The target was a DUF2922 domain-containing protein from Alicyclobacillaceae.

Target sequence (residues cited without a prefix): MAAKVSLHLMFMTDRNKKVRIAIPNPKQPVDPTAVQNAAQLIVEKGVFDLPQGKIVQALPAEQTQTDTSSVS

Starting antibody Fv (chains H: and L:, each numbered sequentially): VH: QVQLVQSGAEVKKPGASVKVSCKASGYTFTKYFIHWVRQAPGQGLEWMGRIFPKHGIPKYAPRLQDRVTMTRDTSTSTVYMELSSLRSEDTAVYYCARGDKSQPDRVYWGQGTTVTVSS VL: DVVMTQSPLSLPVTLGQPASISCKSSQSLLDDFGKYQLNWFQQRPGQSPRRLIYEASKRASGVPDRFSGSGSGTDFTLKISRVEAEDVGVYYCMQSLDLPFTFGQGTRLEIK

Co-folded model of the target and the binder:
Amino acid sequence: MAAKVSLHLMFMTDRNKKVRIAIPNPKQPVDPTAVQNAAQLIVEKGVFDLPQGKIVQALPAEQTQTDTSSVS
Amino acid sequence: QVQLVQSGAEVKKPGASVKVSCKASGYTFTKYFIHWVRQAPGQGLEWMGRIFPKHGIPKYAPRLQDRVTMTRDTSTSTVYMELSSLRSEDTAVYYCARGDKSQPDRVYWGQGTTVTVSS
Amino acid sequence: DVVMTQSPLSLPVTLGQPASISCKSSQSLLDDFGKYQLNWFQQRPGQSPRRLIYEASKRASGVPDRFSGSGSGTDFTLKISRVEAEDVGVYYCMQSLDLPFTFGQGTRLEIK
């Protein structure tokens, strides 16, 4: 099976809850600066109203690969 | 370089209010939480609350929520902590700090502001 | 509120010897993403606190590798492999899982 890479943008809400938003088919190699900028834009636009509360802060993104083990 | 510079020491009487400022520089002010932590003489640290400067939404420690107000002014990159109905047990050093899960390896502290409450 | 309990509260140590500080929380500090939200701070005499450890075991930027953190669930430990004179001060654990954030009582480290 070919390796699949998943990229999740991670956020903190005003209720101190973590939220994960999946990015399908991320371009490779993943650019950490571009990822951080995209996540910050989501915080700035403030458009997501979730059960966990308002997204107020971007957290470090998570990248995973499904063919072997978790990437740390 | 990230700096948090706080306003000077204050002496207050019981029942009064105090407002401490924390001016941030060296980073994008609106991107990171600012926390307030206090330390009574010879005592440990107590988290008072935090504010996210982008939206100005604070969260307070429940013990203090009736007496504490945290605000910010984005035009001056400054956060404020106001504590009302002061008591002698509010005598402490008050710190602002930038501590943020977006940069979990880095925390920056202000120099501290001594508030003394005495009759 | 999550209660944080440190032991010992006073820790006299001979220079060059190891030191160990325990911190226990009243509930698990595991977050939704598999990270323990436990921090260790150092406060040298007359100074603002400084974070040493985050996520239970990760050293903050600029912290010497003689400092290490370990633990899981509710039980955490800070270790100093070889105590130096500059390590004198008070050490605090703090949970950052749930609001309000809460600190342990502090452990005063002194050189014998």

All structures were predicted, and each reported effect reflects a computed assessment of the interface rather than a measurement.

## Variant 1

H:K101T/L:F101T placed threonine in CDR-H3 and CDR-L3 of the starting design, which had no reliable pose from which to assign contacts. The pair was predicted to diminish binding. The variant's pose was also uncertain, leaving the effect unexplained.

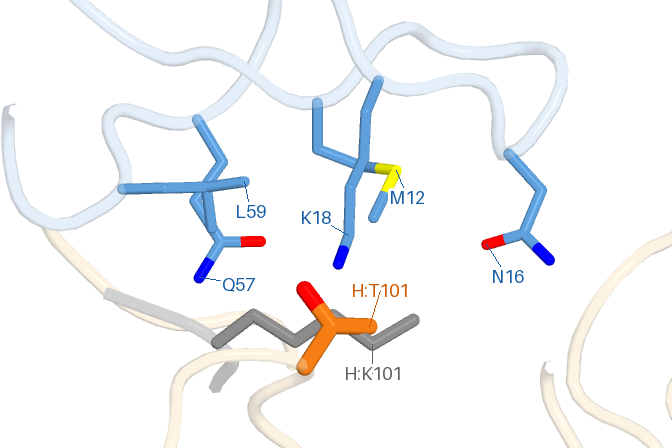
H:K101T is shown with target M12, N16, K18, Q57 and L59 (old side chain gray, new one orange, target residues blue). Only one of the repeated predictions is pictured each time, with dashes for its possible hydrogen bonds; the text goes by what most predictions agree on, which may be fewer bonds.

## Variant 2

L:F33E/L:F101Y exchanged two phenylalanines of unknown contacts, adding a charge to CDR-L1 and a hydroxyl to CDR-L3. The predicted effect was deleterious, and no dependable binding mode emerged.

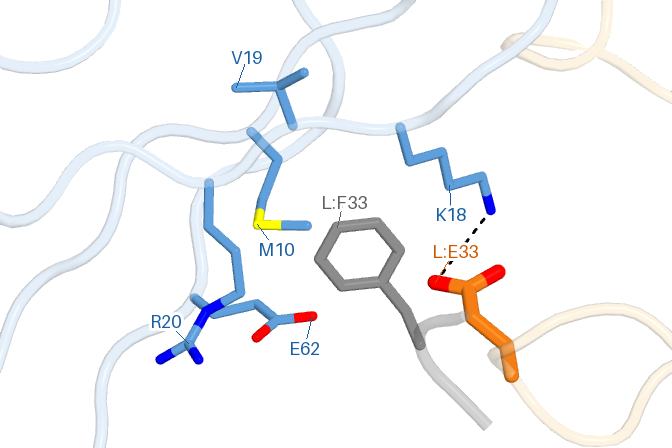
L:F33E is shown with target M10, K18, V19, R20 and E62.

## Variant 3

H:D100N/L:L97Y neutralized a CDR-H3 aspartate and made a CDR-L3 leucine aromatic; neither had assignable partners. Binding was predicted to diminish relative to the start. The Fv still could not be placed with confidence.

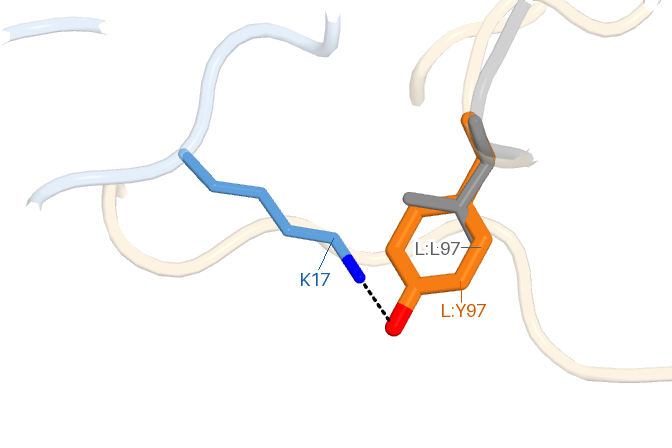
L:L97Y appears near target K17, with the old binder superposed on the new pose.

## Variant 4

H:D100N/H:S102L combined the same charge removal with a larger, hydrophobic residue in CDR-H3, a loop whose contacts were undefined. These replacements were predicted to be deleterious. The pose was too uncertain to suggest why.

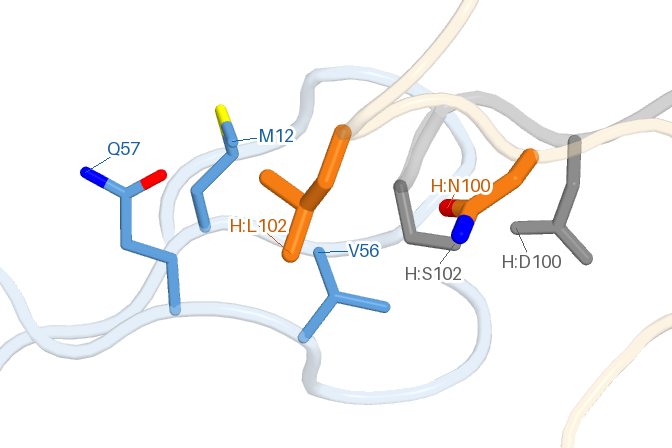
H:D100N/H:S102L appears with target M12, V56 and Q57, the old binder overlaid on the new pose.

## Variant 5

H:F52L/L:F101K removed aromatic rings with no established partners from CDR-H2 and CDR-L3. The combination was predicted to diminish binding. Docking stayed unresolved, and the starting design remained the incumbent.

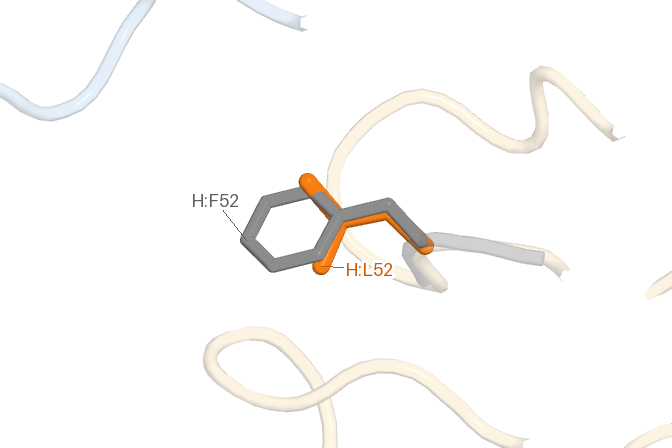
H:F52L is shown with the old binder laid onto the new pose and no target residue near enough to draw.

## Variant 6

H:K31R/H:S102I exchanged one basic residue for another in CDR-H1 and put a branched hydrophobe in CDR-H3. Neither original residue had defined contacts. The pair was predicted to boost binding greatly and became the incumbent.

A pose could now be interpreted: H:R31 formed a backbone hydrogen bond with target strand residue Q57, while H:I102 lay against Q57 and loop residues L59 and P60. Isoleucine plausibly offered this leucine and proline a nonpolar surface that serine lacked, although neither replacement was tested alone.

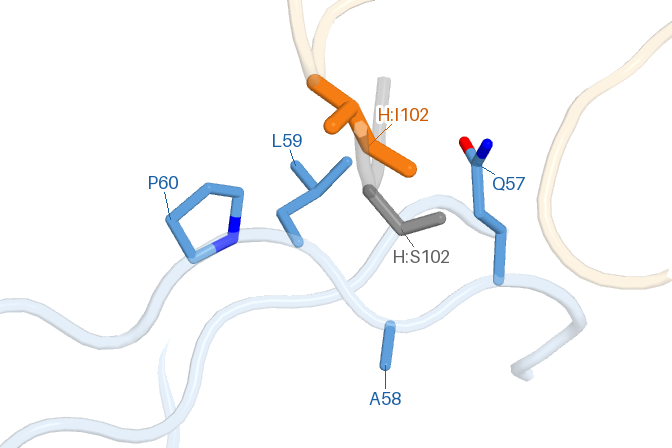
H:S102I is shown with target Q57, A58, L59 and P60.

## Variant 7

H:F52M/H:K54L altered CDR-H2, where H:F52 rested on V56 and Q57 and H:K54 had no persistent partner. The replacements were predicted to be beneficial, and both were carried forward.

H:M52 kept the phenylalanine's partners, and H:L54 reached helical residues V43 and E44. Contacts from H:K101 to M12 and from H:I102 to P60 were lost. Leucine may have covered the valine and the nonpolar stem of the glutamate better than lysine could, but the flexible methionine may also have contributed.

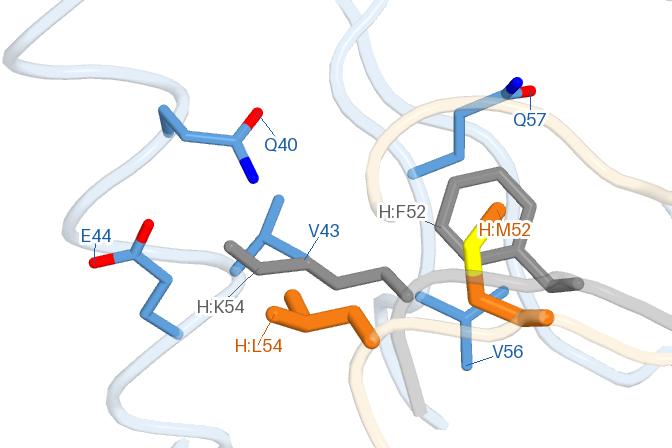
H:F52M/H:K54L is shown with target Q40, V43, E44, V56 and Q57.

## Variant 8

H:R31S/L:D98Y replaced the arginine that contacted Q40 and Q57, along with a CDR-L3 aspartate salt-bridged to K17. Binding was predicted to diminish against the incumbent.

H:S31 preserved the backbone bond to Q57 but not the packing on Q40, and L:Y98 only grazed N16. H:F33 gained M12, while H:I102 lost Q57. The missing charge pair, the reduced packing or both could account for the decline.

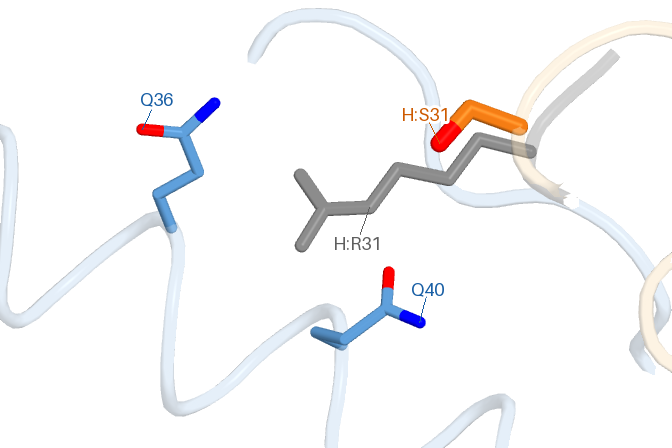
H:R31S is shown with target Q36 and Q40.

## Variant 9

H:Y32H/L:Y36N changed a CDR-H1 tyrosine that brushed Q57 and a CDR-L1 tyrosine without a stable contact. The pair was predicted to be neutral and was not retained.

Histidine likewise brushed Q57, and asparagine remained unengaged, suggesting that neither tyrosine supplied much of the interface. Elsewhere, H:F33 gained packing against M12, and H:D100 against Q57.

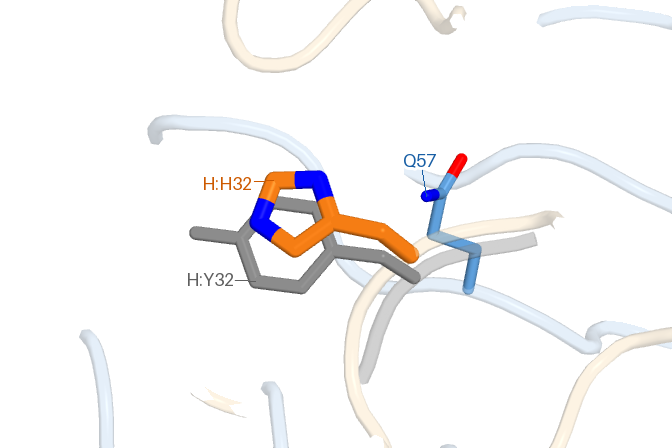
H:Y32H is shown beside target Q57.

## Variant 10

H:I57T/H:K101N replaced a CDR-H2 isoleucine in marginal contact with V56 and a CDR-H3 lysine lying against L59. Predicted binding was essentially unchanged, so the incumbent stood.

H:T57 made no lasting contact, whereas H:N101 hydrogen-bonded to Q57. That bond, with added packing of H:F33 on M12 and H:I102 on P60, may have offset the losses.

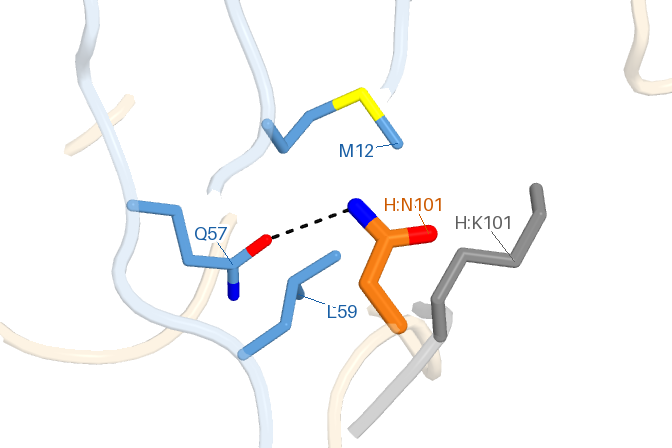
H:K101N is shown with target M12, Q57 and L59.

## Variant 11

H:R31S/H:F33M changed two CDR-H1 residues, the arginine contacting Q40 and Q57 and the phenylalanine covering V56 and Q57. The predicted effect was strongly deleterious.

Both new residues contacted only Q57. A new hydrogen bond from H:R50 to the T13 backbone and renewed packing of H:I102 on P60 did not compensate. Because variant 8 shared H:R31S and suffered less, loss of the ring against V56 was a likely contributor, although the comparison did not isolate it.

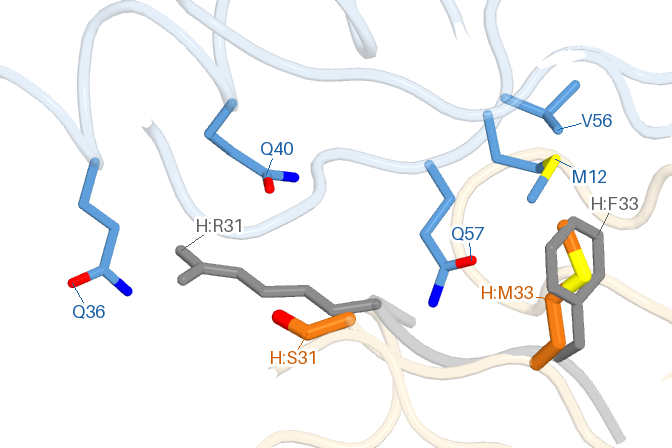
H:R31S/H:F33M is shown with target M12, Q36, Q40, V56 and Q57.

## Variant 12

H:H55R/L:F33D replaced a CDR-H2 histidine that touched V43 and hydrogen-bonded to the E44 backbone, and a CDR-L1 phenylalanine lying across M10, K18 and R20. The replacements were predicted to be neutral and were not kept.

H:R55 packed against E44, and L:D33 formed a salt bridge with K18. The heavy chain gained contacts with M12 and V56 and lost others with Q40, D14 and L59. The basic patch around K18 appeared to accept charge pairing in place of aromatic packing.

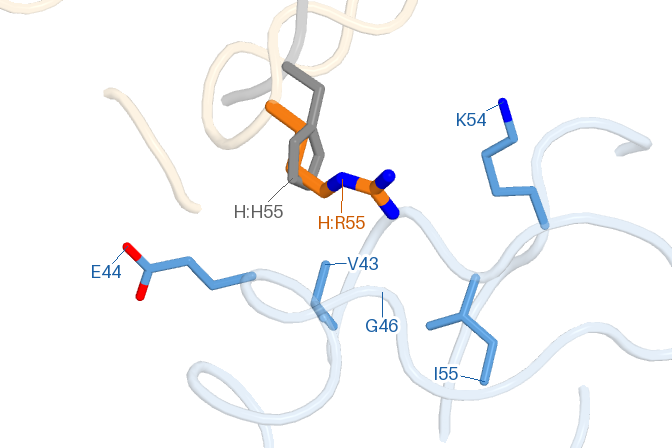
H:H55R is shown with target V43, E44, G46, K54 and I55.

## Variant 13

H:R31T/H:F33S put small hydroxyl-bearing residues where arginine had engaged Q40 and Q57 and phenylalanine had engaged V56 and Q57. Binding was predicted to diminish sharply.

The Fv no longer adopted a reliable pose, so new contacts could not be assigned. As in variant 11, the result suggested a need for large, well-fitting side chains in this part of CDR-H1.

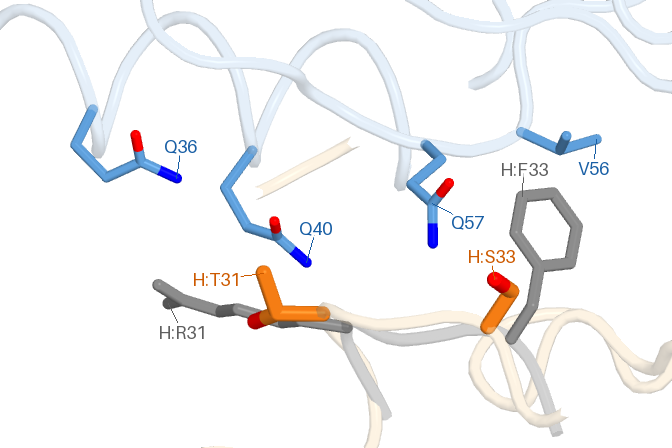
H:R31T/H:F33S is shown with target Q36, Q40, V56 and Q57.

## Variant 14

H:I57V/L:Y36N shortened the isoleucine that skimmed V56 and replaced the unengaged CDR-L1 tyrosine. The predicted effect was neutral, leaving the incumbent in place. Neither new residue contacted the target consistently, supporting a peripheral role for both positions.

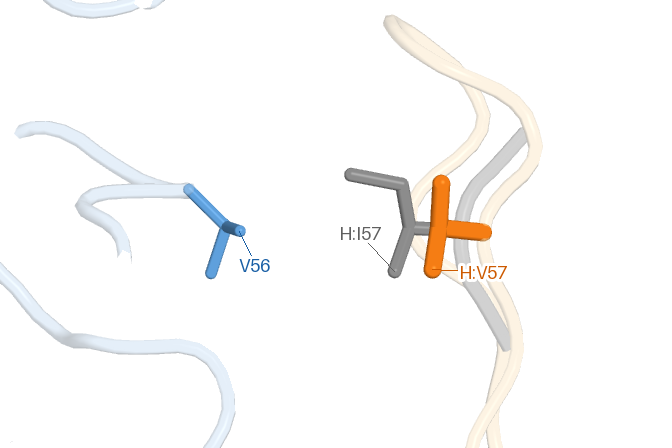
H:I57V is shown beside target V56.

## Variant 15

H:F33L/H:I102L substituted leucine for the phenylalanine on V56 and Q57 and for the isoleucine on Q57 and L59. The pair was predicted to be highly deleterious.

H:L33 packed against Q57 and made a backbone hydrogen bond to it but lost V56, while H:L102 only skimmed Q36 and P60. H:R31 and H:M52 lost Q57, and H:K101 traded L59 for a hydrogen bond to Q40. New polar links also joined H:R50 to T13 and L:D31 to K18. Since both sites stayed hydrophobic, side-chain shape probably mattered at one or both.

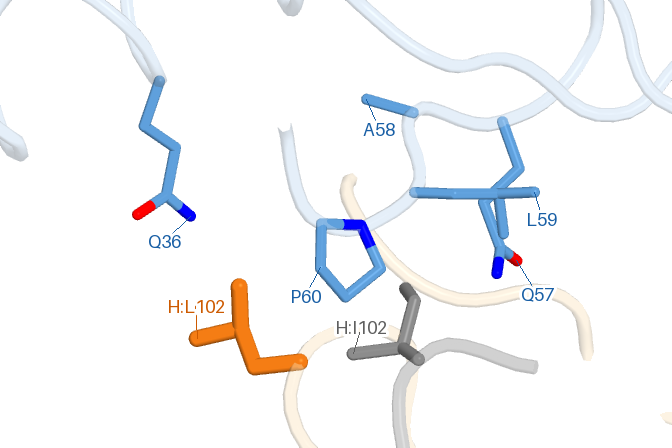
H:I102L is shown with target Q36, Q57, A58, L59 and P60.

## Variant 16

H:H55N/H:D100N replaced the histidine contacting V43 and the E44 backbone, and the CDR-H3 aspartate hydrogen-bonded to Q57. The combination was predicted to be neutral and was not adopted.

H:N55 lightly touched target K54 and V56, and H:N100 had no regular partner. H:I102 lost Q57 and L59, and H:K101 shifted from L59 to Q57. Although H:F33 gained M12 and H:R50 bonded to the T13 backbone, the contacts did not readily explain why the losses were tolerated.

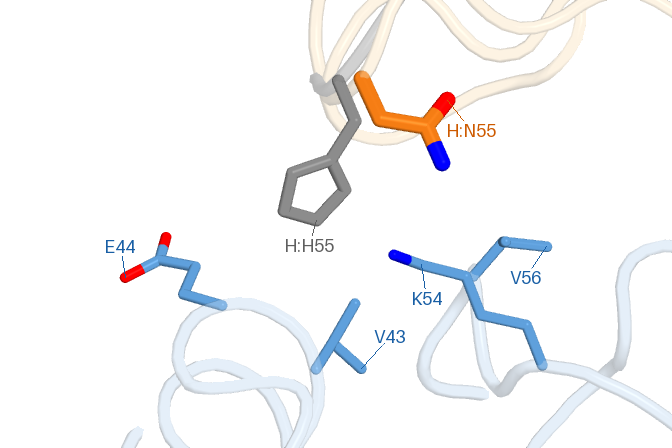
H:H55N is shown with target V43, E44, K54 and V56.

## Final design and target preferences

The best design was variant 7, carrying H:K31R/H:F52M/H:K54L/H:S102I and an unchanged light chain. Together, these replacements were predicted to boost binding greatly over the start, with moderate confidence in the modelled interface.

Final sequence: VH: QVQLVQSGAEVKKPGASVKVSCKASGYTFTRYFIHWVRQAPGQGLEWMGRIMPLHGIPKYAPRLQDRVTMTRDTSTSTVYMELSSLRSEDTAVYYCARGDKIQPDRVYWGQGTTVTVSS VL: DVVMTQSPLSLPVTLGQPASISCKSSQSLLDDFGKYQLNWFQQRPGQSPRRLIYEASKRASGVPDRFSGSGSGTDFTLKISRVEAEDVGVYYCMQSLDLPFTFGQGTRLEIK

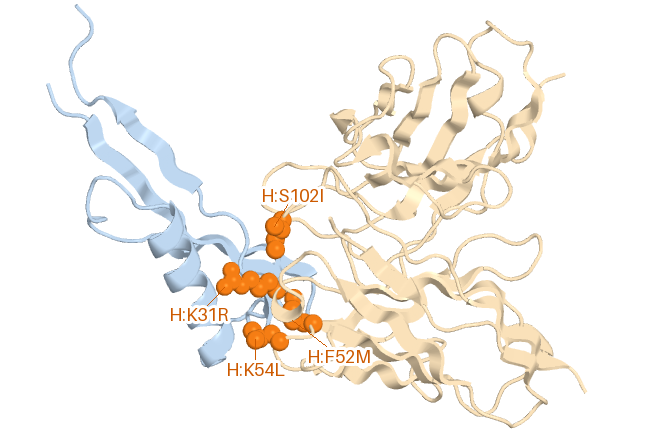
The final complex is shown with the target pale blue, the binder pale orange and side chains differing from the start as orange spheres.

The predictions favored closely fitted, largely hydrophobic heavy-chain packing around target V56, Q57 and L59: an aromatic ring at H:33, methionine at H:52 and β-branched isoleucine at H:102. On the target helix, they favored a long arginine at H:31 against Q40 and a nonpolar leucine at H:54 against V43 and E44. Because replacements came in pairs, these individual preferences remained inferences.

CDR-L3 held a second patch. L:S96 and L:L97 made backbone hydrogen bonds to N16, hydrophobic L:L99 and L:F101 packed against it, and acidic L:D98 paired with K17. H:R50 added a further hydrogen bond to N16. Within this pose, H:32, H:55, H:57, H:100, H:101, L:33 and L:36 tolerated the alternatives tried, without predicted gain.

The predictions argued against shortening H:R31 while removing the L:D98 charge, and against treating hydrophobic residues as interchangeable. Above all, they favored keeping H:F33, since every pair that removed this ring was predicted to diminish binding severely.